A minibinder for an archaeal arginine decarboxylase

The target is arginine decarboxylase from Candidatus Bathyarchaeota archaeon.

Target sequence: MSGRGGVDRLRLLPKYYLVVSGAALSPVSPLNAFDGALKAAGIHNTNLVAVSSILPRGVVHLELNREELASFFEPGEILFVVQAVRMGREGEYLSAGLMWGEGVTSNGLVVEHTSSREGPSREELEEVRREVVEALRSKFQEGVRIRGIRTKEPRFKVAEVLVPEGMYGCALVALILC

Starting binder: LKKEGITKEELEELLKKYLEPDGFYFYVYDDRVYIYDPDDNGWLFDLDEDAVDFIERHLEEKAKQ

In silico complex, binder last:
Amino acid sequence: MSGRGGVDRLRLLPKYYLVVSGAALSPVSPLNAFDGALKAAGIHNTNLVAVSSILPRGVVHLELNREELASFFEPGEILFVVQAVRMGREGEYLSAGLMWGEGVTSNGLVVEHTSSREGPSREELEEVRREVVEALRSKFQEGVRIRGIRTKEPRFKVAEVLVPEGMYGCALVALILC
Amino acid sequence: LKKEGITKEELEELLKKYLEPDGFYFYVYDDRVYIYDPDDNGWLFDLDEDAVDFIERHLEEKAKQ
């Protein structure tokens, strides 16, 4: 089967990706807020395996509506994800974001950024949102420079939550490779 | 559409005319353009021809439907 130039090895090379996001609050614990954020994102009954930052060449973005997503994964399925997750407590404004760009002739890239700001004014909420997106851009630009790759126009997704008194919160964005 | 030398006001007019009717929203701040689609997916551009190119790509995509 394989020729002289090849080693026959197992390859887990995804052909698709999805991007999901969620945020939630819990009076009980940060981990329960995380469970709620996963539920809001539609993946609360799956197992997540973190991967770092690479989109396979030629990978196809699946843009599923809520109904399609609800039945897309089997309970207990193992999902490989690039994720941004931020948990926190009362008084914090939590943000988690991903930025990704599909490769033009190579692999693409995914970057993540999270932040927390205590006691923000209303004006500061807008500032934090912009800061997260700018940080994602800076990380993305550096990542493509280091790798010497070109990508299609990058996209981003940000999840956020302001955590009220007596609560814990979580914001997350996940890029799922499958 | 005008690309070279586009001003903040001119780009805002294009965004309002060609993207907002399709449910997009945007912010222009400090020579940055933040564009969001109806599902809150976002793009970040400088205030330049790349943002206009995005609008043109949207219009081309819409015309295929």

Every structure and outcome here is a computed prediction, unverified by experiment.

Round 1. A quick check on W43T in the starting binder, our reference until a variant beats it: gain, loss or wash? Prediction: a large loss. W43, on the binder's third strand, lies against target R155, and with threonine the model finds no reliable docking. This particular design may depend on the broad ring's contact with arginine.

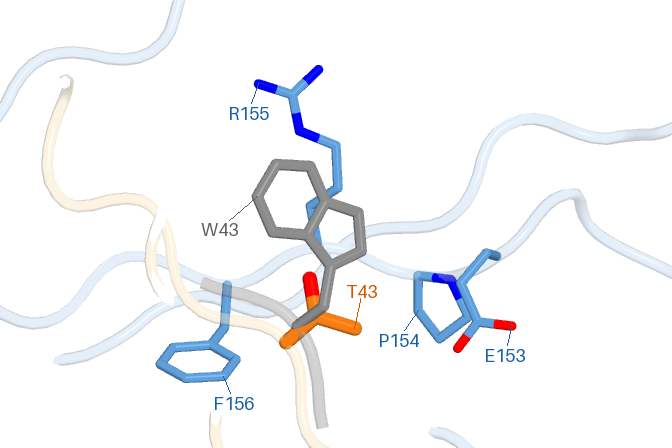
W43T overlaid on the reference pose near target E153, P154, R155 and F156, with the old side chain gray, the new one orange and the target blue. Here and below, any dashes link polar atoms that lie close in one sampled model; only those that persist from model to model count as bonds in the text.

Round 2. What does L44W do to complex formation? Prediction: it is strongly disfavoured. Binder L44, also on the third strand, nestles against V133 and R137 of the target's helix. The variant's placement is uncertain, perhaps because tryptophan is too bulky for that space.

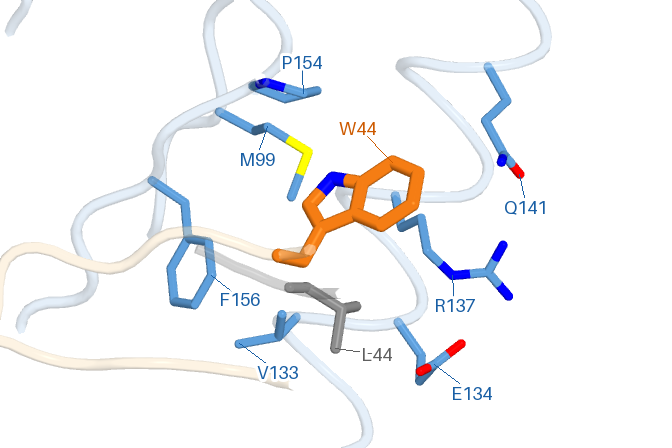
L44W among target M99, V133, R137 and F156.

Round 3. Is binding stronger or weaker with R32G? Prediction: much weaker. The binder's loop residue R32 forms a salt bridge with target E134, though it also sits near the like charge of target R137. Glycine leaves no dependable pose, probably because it offers E134 no side chain and loosens the loop.

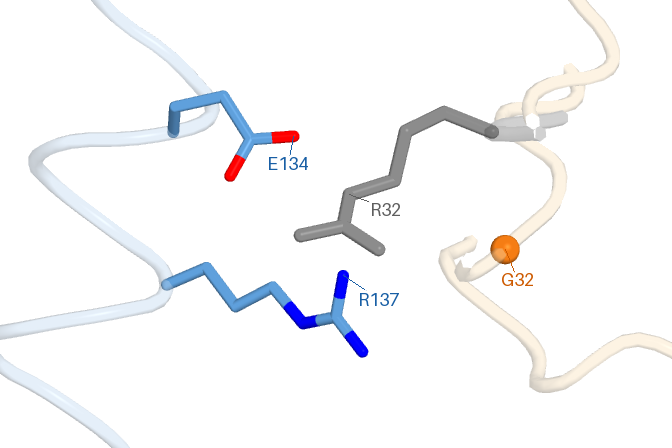
R32G beside target E134 and R137.

Round 4. Say we build in Y27K, R32Y and W43T together: gain, loss or no real change? Prediction: a large loss. Binder Y27, on the first strand, has no lasting target contact, while R32 and W43 meet target E134 and R155. No clear complex emerges. Since W43T alone does similar damage, we learn little about its companions.

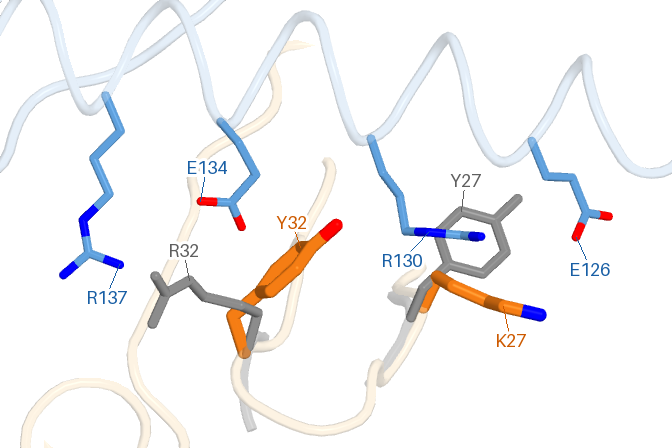
R32Y and Y27K overlaid on the reference pose near target E126, R130, E134 and R137.

Round 5. Would D37W be a gain or a loss? Prediction: a large loss. D37, on the binder's second strand, only grazes target R155, yet the variant has no trustworthy docking. So faint a contact does not explain the result.

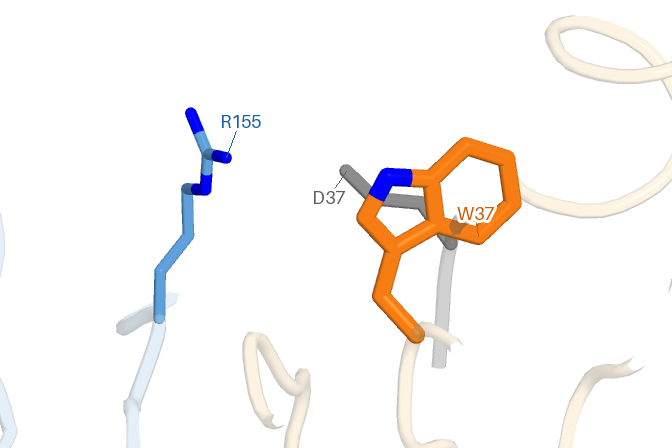
D37W beside target R155.

Round 6. Up, down or flat: binding after E12I, R32Y and W43T? Prediction: far down. E12, in the binder's first helix, makes no regular contact, and the other swaps again alter the partners of target E134 and R155. The pose is unresolved, and W43T could once more account for that.

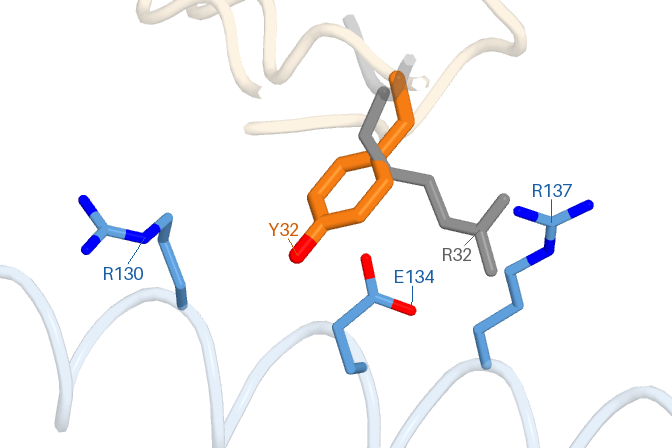
R32Y overlaid on the reference pose near target R130, E134 and R137.

Round 7. Now Y34S: gain, loss or wash? Prediction: a large loss. Y34, on the binder's second strand, covers target R130 and V133 and hydrogen-bonds to target E134. With serine, no convincing pose remains. It keeps a hydroxyl but presumably lacks the bulk to cover this surface.

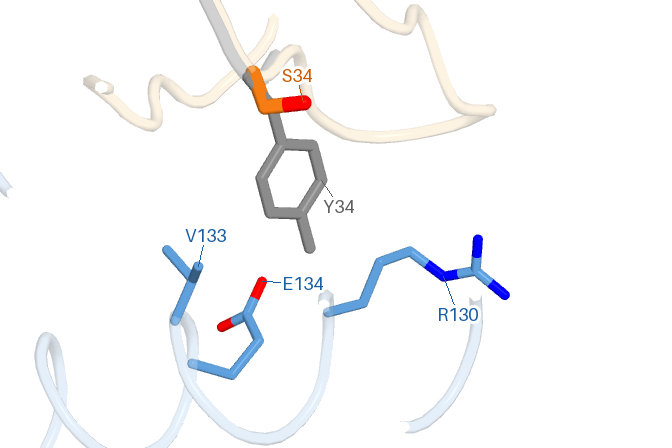
Y34S overlaid on the reference pose near target R130, V133 and E134.

Round 8. How does Y29L affect complex formation? Prediction: it is disfavoured, though less severely. The binder's loop residue Y29 rests against target R130, and the leucine variant cannot be placed with confidence. A flat aromatic ring may suit arginine better than a branched chain does.

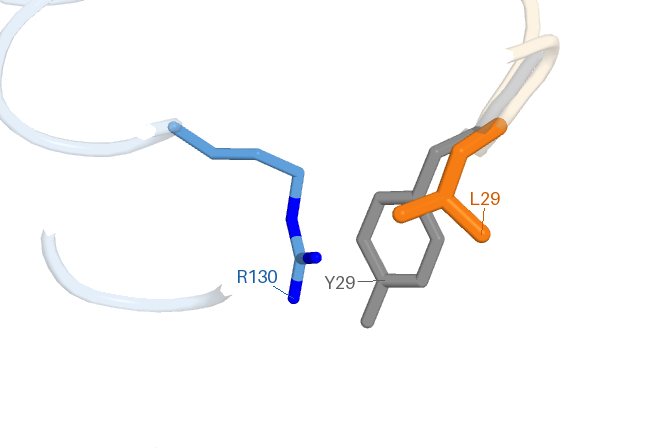
Y29L beside target R130.

Round 9. Stronger or weaker binding with Y34N? Prediction: much weaker. The tyrosine that meets target R130, V133 and E134 goes, and the docking again becomes doubtful. Asparagine can hydrogen-bond, so its failure alongside serine suggests that nonpolar surface matters more here.

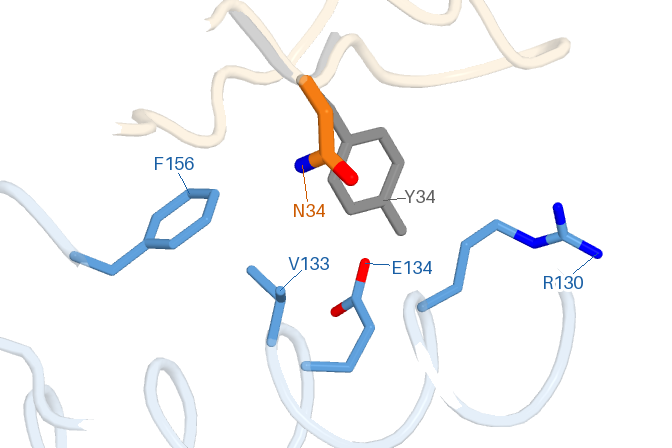
Y34N overlaid on the reference pose near target R130, V133, E134 and F156.

Round 10. Suppose we combine Y27K, R32Y and Y34L: gain, loss or no real change? Prediction: a large gain, and this becomes the reference. Binder K27 forms a salt bridge with target E126, where tyrosine had no steady partner. Y32 trades the salt bridge to target E134 for a hydrogen bond and lies against both E134 and R137, without arginine's like charge. L34 gives up target R130 and E134 for the hydrophobic pair V133 and F156. Elsewhere, binder D31 pairs with target R137, N41 hydrogen-bonds to target K157 and W43 reaches target E153, while L44 leaves V133 and D46 loses its bridge to R137. No single swap can claim the credit.

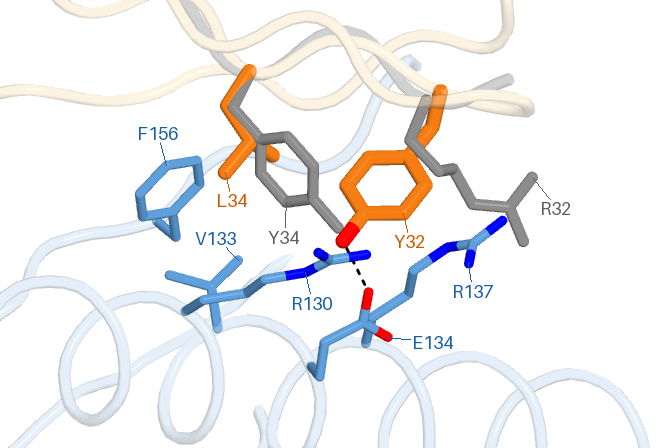
R32Y and Y34L near target R130, V133, E134, R137 and F156, with the earlier binder overlaid on the variant's pose.

Round 11. Is L34N a gain or a loss? Prediction: a large loss. Asparagine still meets target F156 but lets go of target V133, and a new contact between binder L44 and F156 does not compensate. As in rounds 7 and 9, a small polar side chain seems ill suited to this greasy patch.

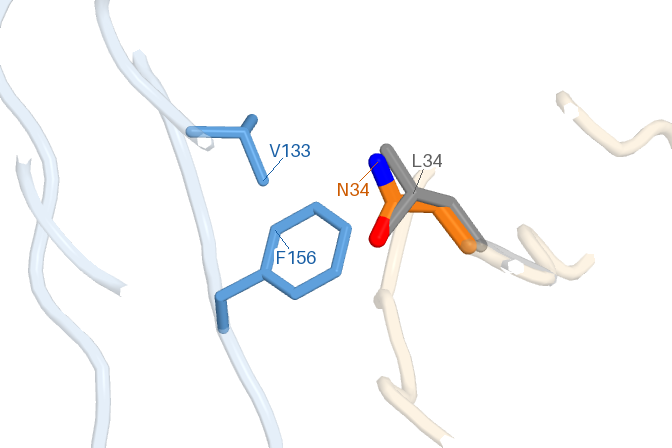
L34N beside target V133 and F156.

Round 12. Up, down or flat after Y36V, L44K and R57Y? Prediction: far down. In the reference, the binder's second-strand Y36 leans on target F156, L44 meets target R137, and R57, in the second helix, forms a salt bridge with target E153. The variant has no credible pose. A lost ring, a positive charge beside R137 or a broken ion pair could each be responsible.

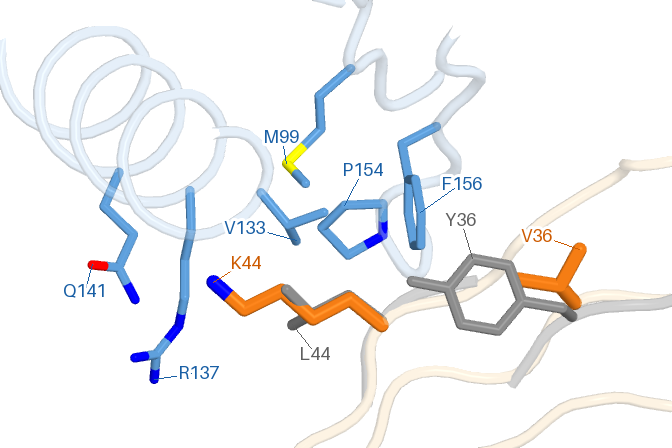
L44K and Y36V overlaid on the reference pose near target M99, V133, R137 and F156.

Round 13. What about D48L: gain, loss or wash? Prediction: a gain, carried forward as the reference. Neither side chain at this position in the binder's second helix keeps contact with the target, so the effect is probably indirect. Binder L44 adds contacts with target M99 and F156, and D46 regains its bridge to target R137, while W43 slips off target E153.

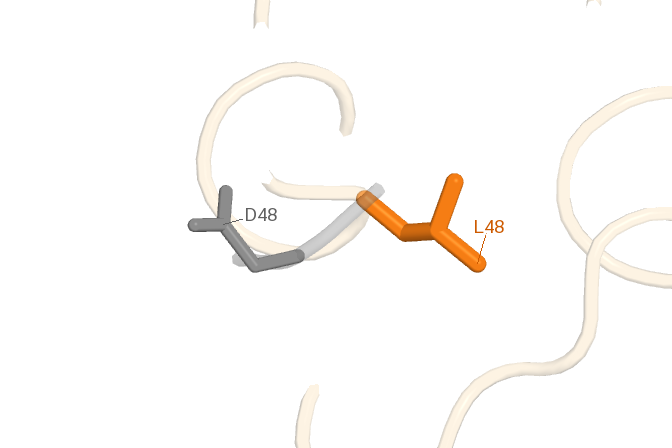
D48L, with no target residue close enough to draw.

Round 14. What do Y32W, L44M and F45M do to complex formation? Prediction: it is disfavoured. Binder W32 still lies against target E134 and R137 but loses the hydrogen bond to E134. M44 keeps leucine's contacts and adds packing against target P154, whereas M45, on the third strand, only brushes target E153, which phenylalanine covered. Binder D46 gains a hydrogen bond to target Q141, and D50 nears the like-charged E153. The losses may outweigh the additions, but we cannot single out a swap.

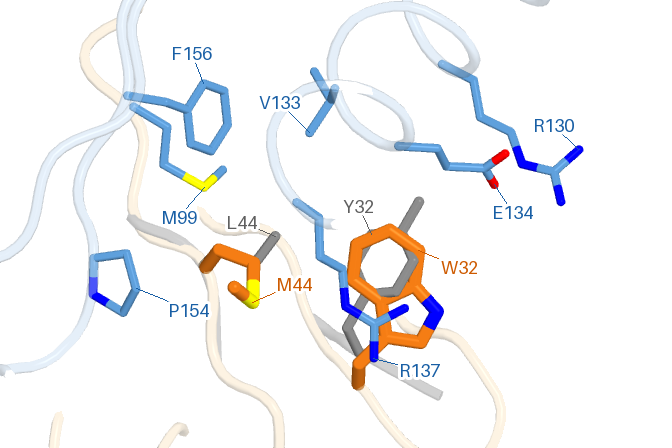
L44M and Y32W near target M99, E134, R137, P154 and F156.

Round 15. Stronger or weaker binding with D46L? Prediction: much weaker. The binder's loop residue D46 forms a salt bridge with target R137, which leucine cannot, and the model no longer settles on a pose. The ion pair probably matters, though round 10 improves without it, so aspartate may also support the loop's shape.

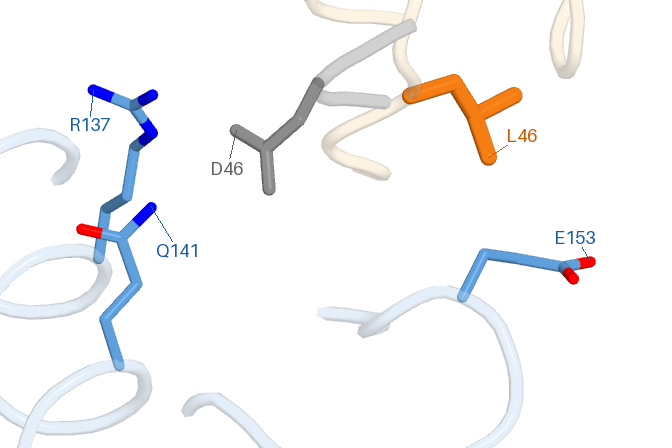
D46L overlaid on the reference pose near target R137, Q141 and E153.

Round 16. Say we put W43T into the present reference: gain, loss or no real change? Prediction: a gain, and the swap stays. Where tryptophan lay against target R155, threonine only skims target E153, P154, R155 and F156. Binder R57 loses its bridge to E153, and D50 moves near that like charge. These contacts do not explain the gain. Perhaps the interface built since round 1 no longer needs the ring, leaving threonine's preference for strands to help.

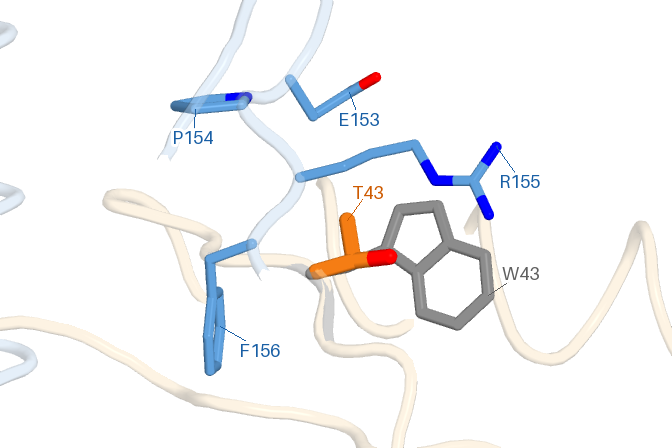
W43T beside target E153, P154, R155 and F156.

The best design carries Y27K, R32Y, Y34L, W43T and D48L. It is predicted to bind far better than the start, with a confidently modelled interface.

Final binder: LKKEGITKEELEELLKKYLEPDGFYFKVYDDYVLIYDPDDNGTLFDLLEDAVDFIERHLEEKAKQ

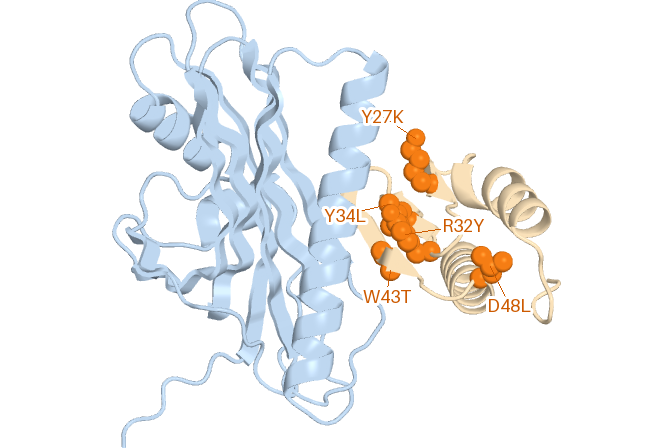
The final complex, with the target pale blue, the binder pale orange and side chains that differ from the start as orange spheres.

What does this target want? The predictions favor a binder strand running along the target's P154 to K157, held by backbone hydrogen bonds from binder G42 and L44, with D39 and N41 engaging K157. They favor hydrophobic cover for target V133, F156 and M99, supplied by binder L34, Y36 and L44, with F45 against target E153. Along the target's helix, the favored design sets K27 against E126, Y29 against R130, Y32 against E134, and the acidic D31 and D46 against R137. Away from direct contact, leucine is preferred to aspartate at binder position 48.

The predictions argue against small polar residues at binder position 34, glycine at 32, tryptophan at 37 or 44, and leucine at 29 or 46. Position 43 depends on its setting: tryptophan is favored in the starting design, and threonine once the surrounding interface has changed.